Minibinder designs against a DUF2911 domain-containing protein from Bacteroidota

Target sequence: MACNNTPQNEADHAAHQHQEPASGETNTAKPKSPRMQAMANIGATHIHIDYSAPSVRGRNIWNGLVAYDQVWVTGAHKATSVDFSTDVMINGETIPKGKYGFFTIPGEQEWVLILNKNHEQHLADDYDPALDVLRVTVQPQLLSENVEMLQYEVIPGMDKAGKIAVSWEKIKVELPVSGS

Starting binder sequence: QTLEEEVEKDFYKVLKEAKKLGYSTDQEIAIYILKYFYKKGKKRYKKLRKLLKEKEPSLYEYMEY

Modelled complex:
């Protein structure tokens, strides 16, 4: 009587992993960053974030893969978009309803968080600061636990207050938002 | 001449500089090259990614998201 059936189950899962490679890449290409969504209501405003989530994969992220003081897609592949269902207030400014590209400028002491009119680009290759509608300087938070896959969150607070957060590796930054 | 030719010339120059400084791992070399090219603007960085994908795949692997 054989009690060990685990190998057969693992073989079935391995067979599902032999998909055709992406156009122009070899079969040894690294996994793509999956497309993810984060969403919640803040007050009466629905906020929807669409992003690609890179993983650390044992790399030096801050001031290594991601340079300080340079604009960064804060994601991978197709740029991160943030869609507000109503006008919102951020840092004392009214931001009209609609979809924006979300970018950052990481720094050791401060990060700049950016909403930009151009949400349709690869990485930040076509980033144009003339299309910024918002720049907010924030302090990064140091995390005690590694966040292997980049994660956005929409976090409702009290009344119509809340925040958008992004975490990766051991850094988290937050953008306070007031909904309608 | 062309932007592609300029980027290739700069890449191999900077690669040689990195090796002379004692950088030997793909991560060390990739970080040195990235810091040079981040200052050069988005068009040159885009051309660098294409060059590395074609001619230096181990460095490209480090830089790919």
């Amino acid at each position: 009587m054989a009690c060990n059936n685990t190998p057969q189950n693992e073989a079935d899962h391995a067979a599902h992993q032999h998909q055709e490679p992406a156009s122009g890449e070899t079969n040894t290409a690294k996994p793509k960053s999956p497309r993810m969504q984060a969403m919640a209501n803040i007050g009466a405003t629905h906020i929807h974030i669409d992003y690609s989530a890179p993983s650390v994969r044992g790399r030096n992220i801050w001031n290594g893969l991601v340079a300080y003081d340079q604009v960064w897609v804060t994601g991978a592949h197709k740029a991160t978009s943030v869609d507000f269902s109503t006008d919102v207030m951020i840092n004392g400014e009214t931001i009209p309803k609609g979809k924006y590209g979300f970018f950052t400028i990481p720094g050791e002491q401060e990060w700049v968080l950016i909403l930009n009119k151009n949400h349709e680009q690869h990485l930040a290759d076509d980033y144009d600061p003339a299309l910024d509608v918002l720049r907010v300087t924030v302090q990064p938070q140091l995390l005690s636990e590694n966040v292997e896959m980049l994660q956005y969150e929409v976090i409702p607070g009290m009344d119509k207050a809340g925040k958008i957060a992004v975490s990766w590796e051991k850094i988290k930054v937050e953008l306070p938002v007031s909904g309608s | 001449q062309t932007l592609e030719e300029e980027v290739e010339k700069d890449f191999y120059k900077v690669l040689k500089e990195a090796k002379k400084l004692g950088y030997s791992t793909d991560q060390e070399i990739a970080i040195y090259i990235l810091k040079y090219f981040y200052k050069k603007g988005k068009k040159r960085y885009k051309k660098l990614r294409k060059l590395l994908k074609e001619k230096e795949p181990s460095l490209y692997e480090y830089m790919e998201y």

All structures and binding changes described here are computed predictions, not experimental observations.

1. This design swaps K to Q at position 35, in the binder's second helix. The modelled interface is essentially unchanged, and the starting sequence remains the template. The lysine packs against the target's N63, whereas the glutamine hydrogen-bonds to the backbone of neighbouring G64. Binder Y38 also loses touch with target Q70, so the gain and losses may cancel.

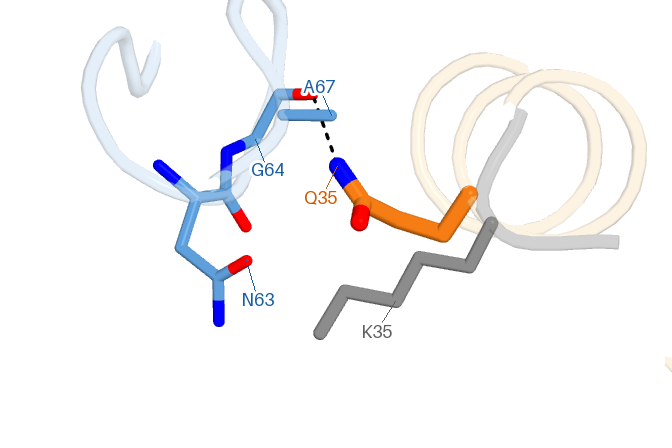
K to Q at position 35 beside target N63, G64 and A67, with the old side chain in gray, the new one in orange and target residues in blue. In every panel, a dashed line is a polar contact in that particular model; the text follows the consensus of the predictions, so the two can differ.

2. With K to N at position 42, in the third helix, the modelled interface improves, and this design becomes the template. The lysine hydrogen-bonds to the backbone of target Y127. The asparagine bonds to the backbone of A124 instead and rests against D125, suggesting that a short, neutral amide fits this target loop more closely than a long, flexible side chain. Elsewhere, binder L34 gains contact with target L65, while binder Y38 loses target Q70.

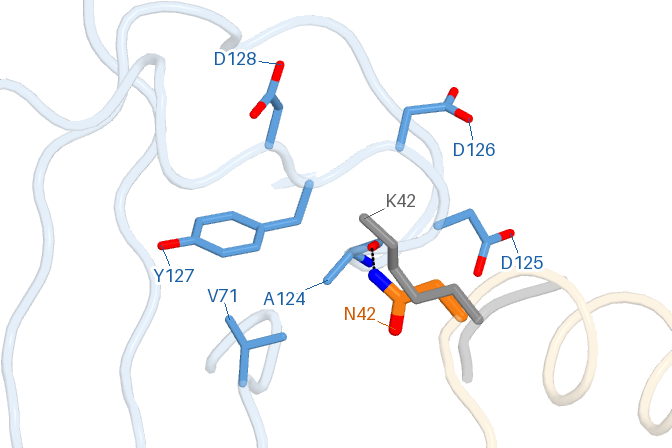
K to N at position 42, with target A124, D125 and Y127.

3. The swap is S to K at position 58, in the fourth helix. By the model, binding is about as likely as before, and the template keeps its serine. Neither residue makes lasting contact with the target, so the added charge has no evident partner there.

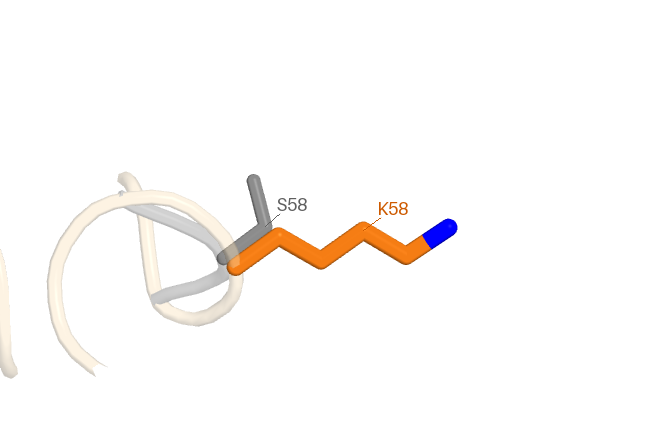
S to K at position 58, with no target residue near enough to be drawn.

4. Swapping Y to V at position 65, the binder's last residue, leaves the modelled interface about level, and the template stays. The tyrosine lies against target P54, L65, W72 and A76 and hydrogen-bonds to W72. The much smaller valine keeps only A76, while its backbone finds a hydrogen bond to target S33. The contacts do not explain why losing so much packing costs so little.

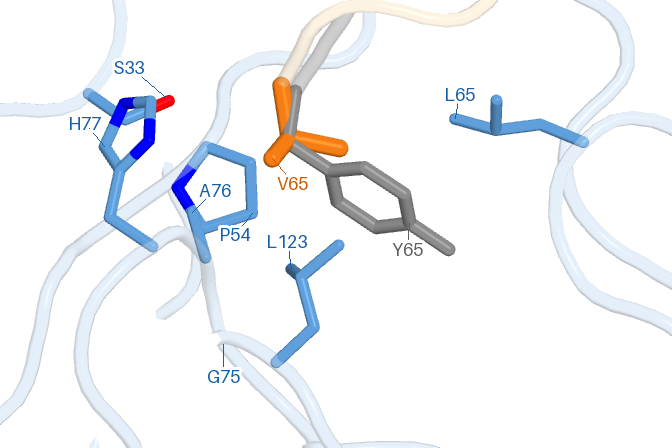
Y to V at position 65, with target S33, P54, L65 and A76.

5. This design carries M to N at position 63, in the fourth helix. It is less likely to bind, by the model, and the swap is dropped. The methionine only grazes target R59 and L65, and the asparagine grazes L65 alone. Binder L34 also loses its packing on target L65, although binder Y38 regains target Q70. With so little direct contact, the methionine may matter by supporting nearby binder residues, a job a short polar group could do less well.

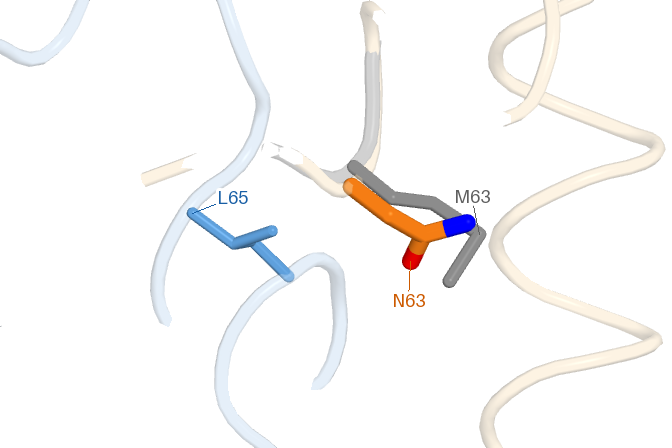
M to N at position 63, with target L65.

6. The swap is K to H at position 35. The modelled interface improves, and the histidine joins the template. Here the lysine touches only target N63, through packing and a hydrogen bond to its backbone. The histidine bonds to the backbones of both N63 and G64 and lies against N63, G64 and A67. Binder Y38 also recovers target Q70, and binder N42 adds a bond to the backbone of target D125. A compact polar ring probably suits this loop because it combines hydrogen bonding with a flat packing surface, which neither lysine nor glutamine offers.

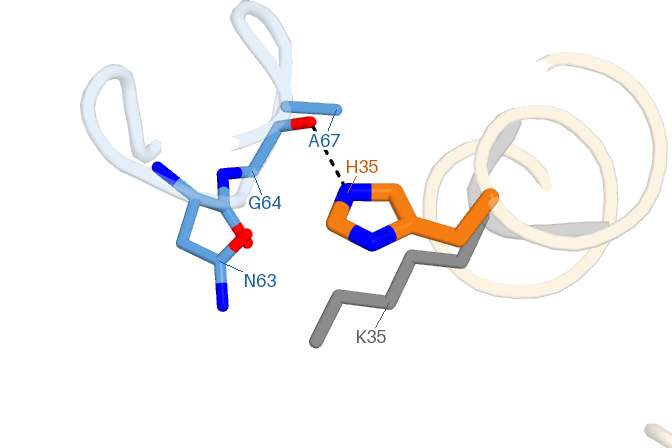
K to H at position 35, with target N63, G64 and A67.

7. With H to Y at position 35, the modelled interface deteriorates sharply, so the template keeps its histidine. The tyrosine merely brushes target N63, giving up the backbone hydrogen bonds and the packing on G64 and A67. Binder N42 loses its bond to target D125, and new contact between binder Y65 and target W168 does not compensate. A ring alone is evidently not enough: tyrosine is probably too long to place its polar group against the loop.

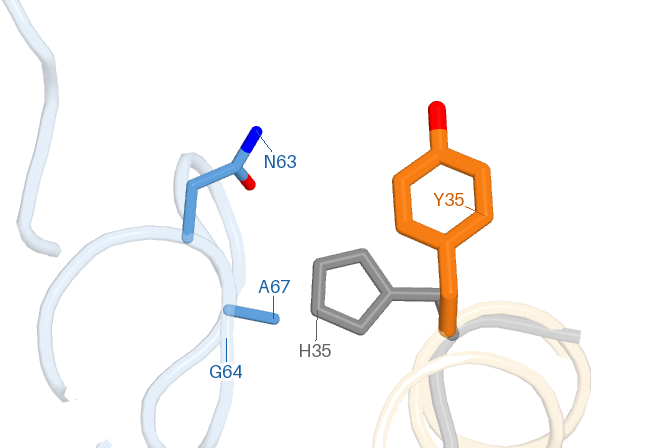
H to Y at position 35, with target N63, G64 and A67.

8. This design swaps E to Q at position 64, in the binder's tail. The model finds it neither more nor less likely to bind, and the template is unchanged. Removing the charge breaks a salt bridge with target K32, and binder Y65 slips off target P54. The hydrogen bonds from the backbone at position 64 to target R57 and R59 survive, as they need no particular side chain. The salt bridge appears to contribute little.

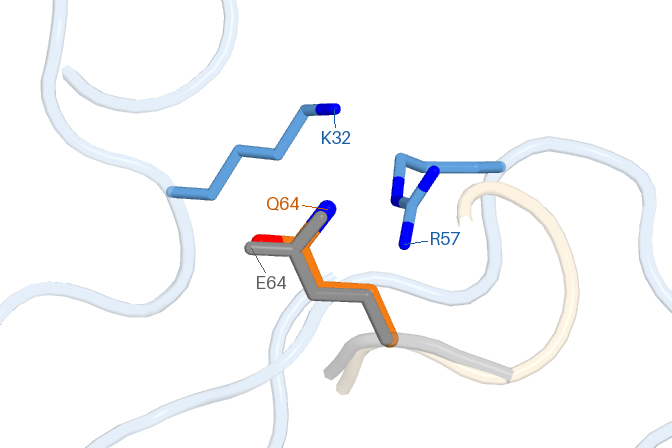
E to Q at position 64, with target K32 and R57.

9. Swapping Y to M at position 38, in the second helix, makes the design more likely to bind, by the model, and it becomes the template. The tyrosine hydrogen-bonds to the backbone of target L65 and packs against A67 and Q70. The methionine keeps only the Q70 contact. A slimmer, flexible side chain may let the helix settle more comfortably, but the contacts alone do not account for the gain.

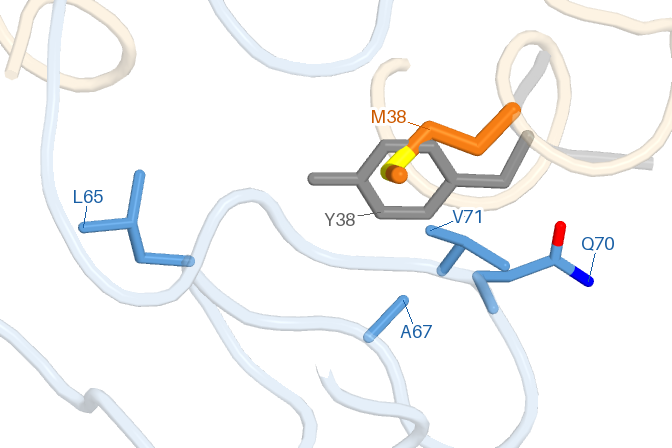
Y to M at position 38, with target L65, A67 and Q70.

10. The swap is R to P at position 44, in the third helix. The modelled interface holds steady, and the arginine stays. Neither residue engages the target consistently. Proline often disrupts helices, but it brings no clear predicted penalty here.

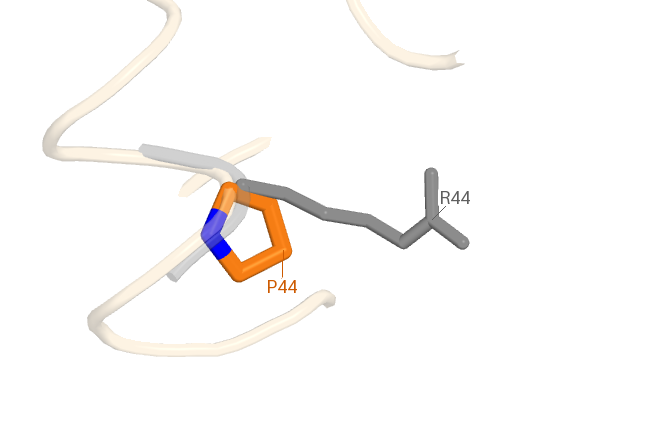
R to P at position 44, with no target residue close enough to show.

11. With D to N at position 26, in the second helix, the design is about as likely to bind, by the model, and the swap is not kept. Neither the acid nor the amide holds a contact with the target, so the charge seems unimportant to the interface.

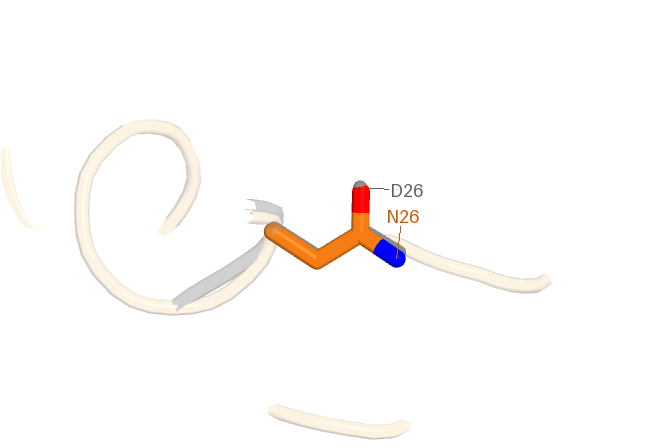
D to N at position 26, with no target residue within drawing range.

12. This design swaps S to K at position 58, now on the template carrying H35, M38 and N42. The modelled interface shows no real change, and the serine stays. As in design 3, neither side chain forms a stable contact with the target.

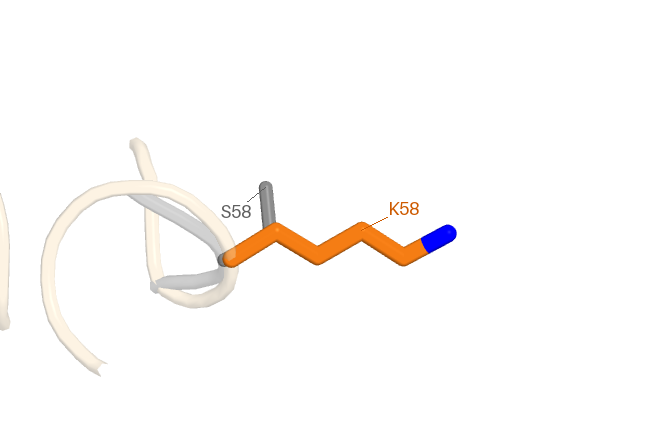
S to K at position 58, with no target residue near enough to appear.

13. The swaps are H to L at position 35 and M to L at position 63. The design is much less likely to bind, by the model, and both are discarded. Leucine at 35 still touches target A67, but it loses N63 and its side chain cannot hydrogen-bond to the G64 backbone. Leucine at 63 makes only glancing contact with target R59 and L65, much like the methionine. Binder N42 also stops packing against target D125. Losing the histidine is a plausible cause, given design 7, but position 63 is sensitive too and the effects cannot be separated.

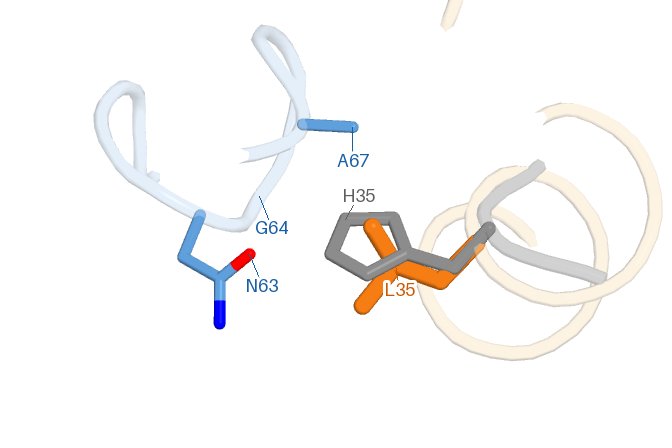
H to L at position 35, with target N63, G64 and A67.

14. This design combines Q to Y at position 27 with M to N at position 38, both in the second helix. The modelled interface deteriorates badly, and the template stands. The glutamine lies against target R59 and N60 and hydrogen-bonds to the N60 backbone, whereas the bulky tyrosine hardly reaches N60. The short asparagine at 38 touches target A67 in place of Q70, and binder H35 loses A67. Either swap, or both, could be responsible.

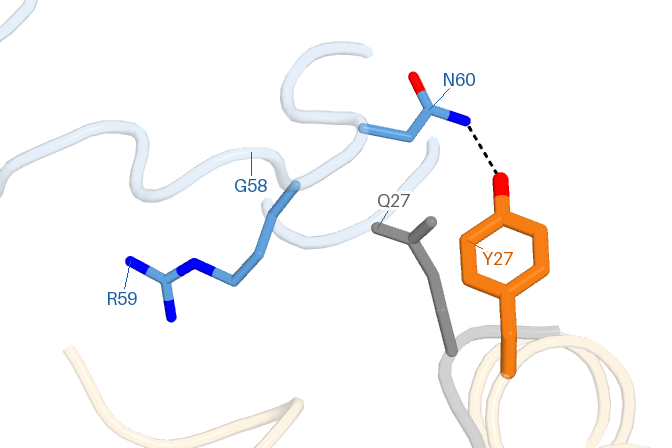
Q to Y at position 27, with target G58, R59 and N60.

15. The swaps are L to K at position 34, in the second helix, and E to H at position 56, in a binder loop. The modelled interface improves, and both enter the template. The leucine only skims target G64 and L65, while the lysine hydrogen-bonds to the L65 backbone, probably because its long chain can bring an amine to the carbonyl. Position 56 has no lasting target contact before or after. Binder H35 gains packing on target G64. The binder's end also rearranges: Y62 and E64 lose their backbone bonds to target R59, and E64 leaves R57 to bond with and lie against target H77. This design alone cannot assign the credit.

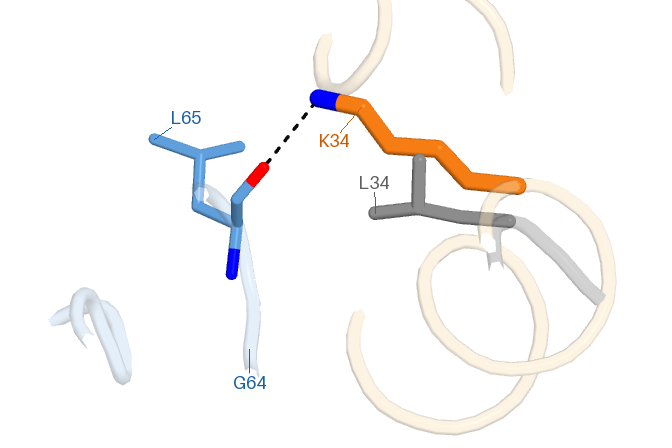
L to K at position 34, with target G64 and L65.

16. Swapping H to E at position 56 restores the original residue and leaves the modelled interface much the same, so the template keeps H56. Neither residue settles against the target. Because K34 is still present, this points to the lysine as the source of the gain in design 15.

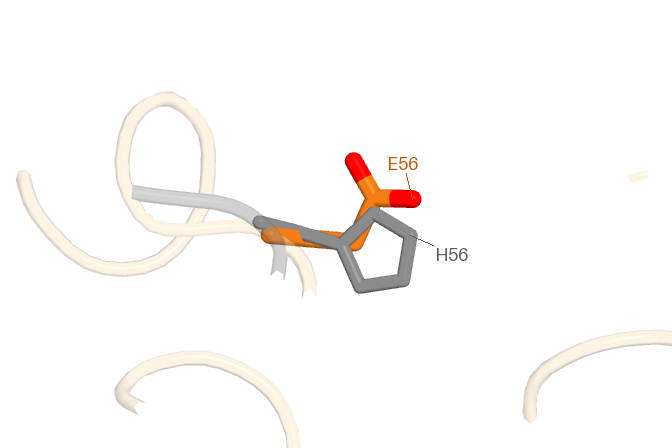
H to E at position 56, with no target residue close enough to be drawn.

17. With Q to E at position 27, binding is about equally likely, by the model, and the glutamine stays. Both residues rest against target R59 and hydrogen-bond to the N60 backbone. The glutamate forms no salt bridge with the arginine, suggesting that shape and hydrogen bonding matter more here than charge.

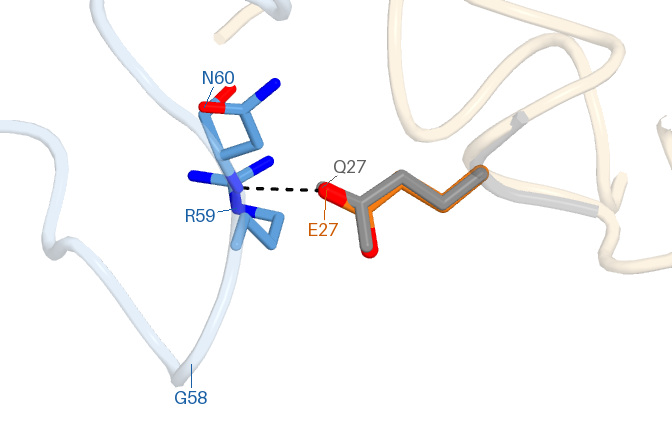
Q to E at position 27, with target G58, R59 and N60.

The best design overall is design 15, which carries K34, H35, M38, N42 and H56. By the model, it is far more likely to bind than the starting sequence, and its interface is predicted with confidence.

Final binder sequence: QTLEEEVEKDFYKVLKEAKKLGYSTDQEIAIYIKHYFMKKGNKRYKKLRKLLKEKHPSLYEYMEY

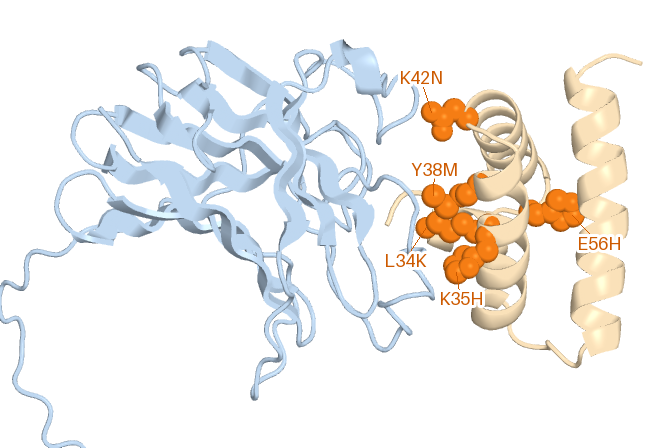
The whole final complex, with the target in pale blue, the binder in pale orange and side chains that differ from the start as orange spheres.

The predictions favor a binder that meets this target's loops with side chains sized to hydrogen-bond to their backbone. Along the target's R59 to Q70 stretch, that means glutamine or glutamate at binder position 27, lysine at 34 and histidine at 35. Binder I31 adds nonpolar packing on target G64 and L65, and methionine is preferred to tyrosine at 38, against target Q70. At the target's L123 to D125 loop, the model favors a short amide at binder position 42, alongside K46 and R49, the latter forming a salt bridge with D125.

At the binder's far end, Y62 and Y65 pack around target L65, E61 pairs with target K32, and E64 meets target H77 and H122. Positions 64 and 65 tolerate the swaps tried on earlier templates, while 26, 44, 56 and 58 make little difference.

The predictions argue against tyrosine at binder position 35 and asparagine at 63. Leucines at 35 and 63, and tyrosine at 27 with asparagine at 38, are also disfavored, though only tested as pairs.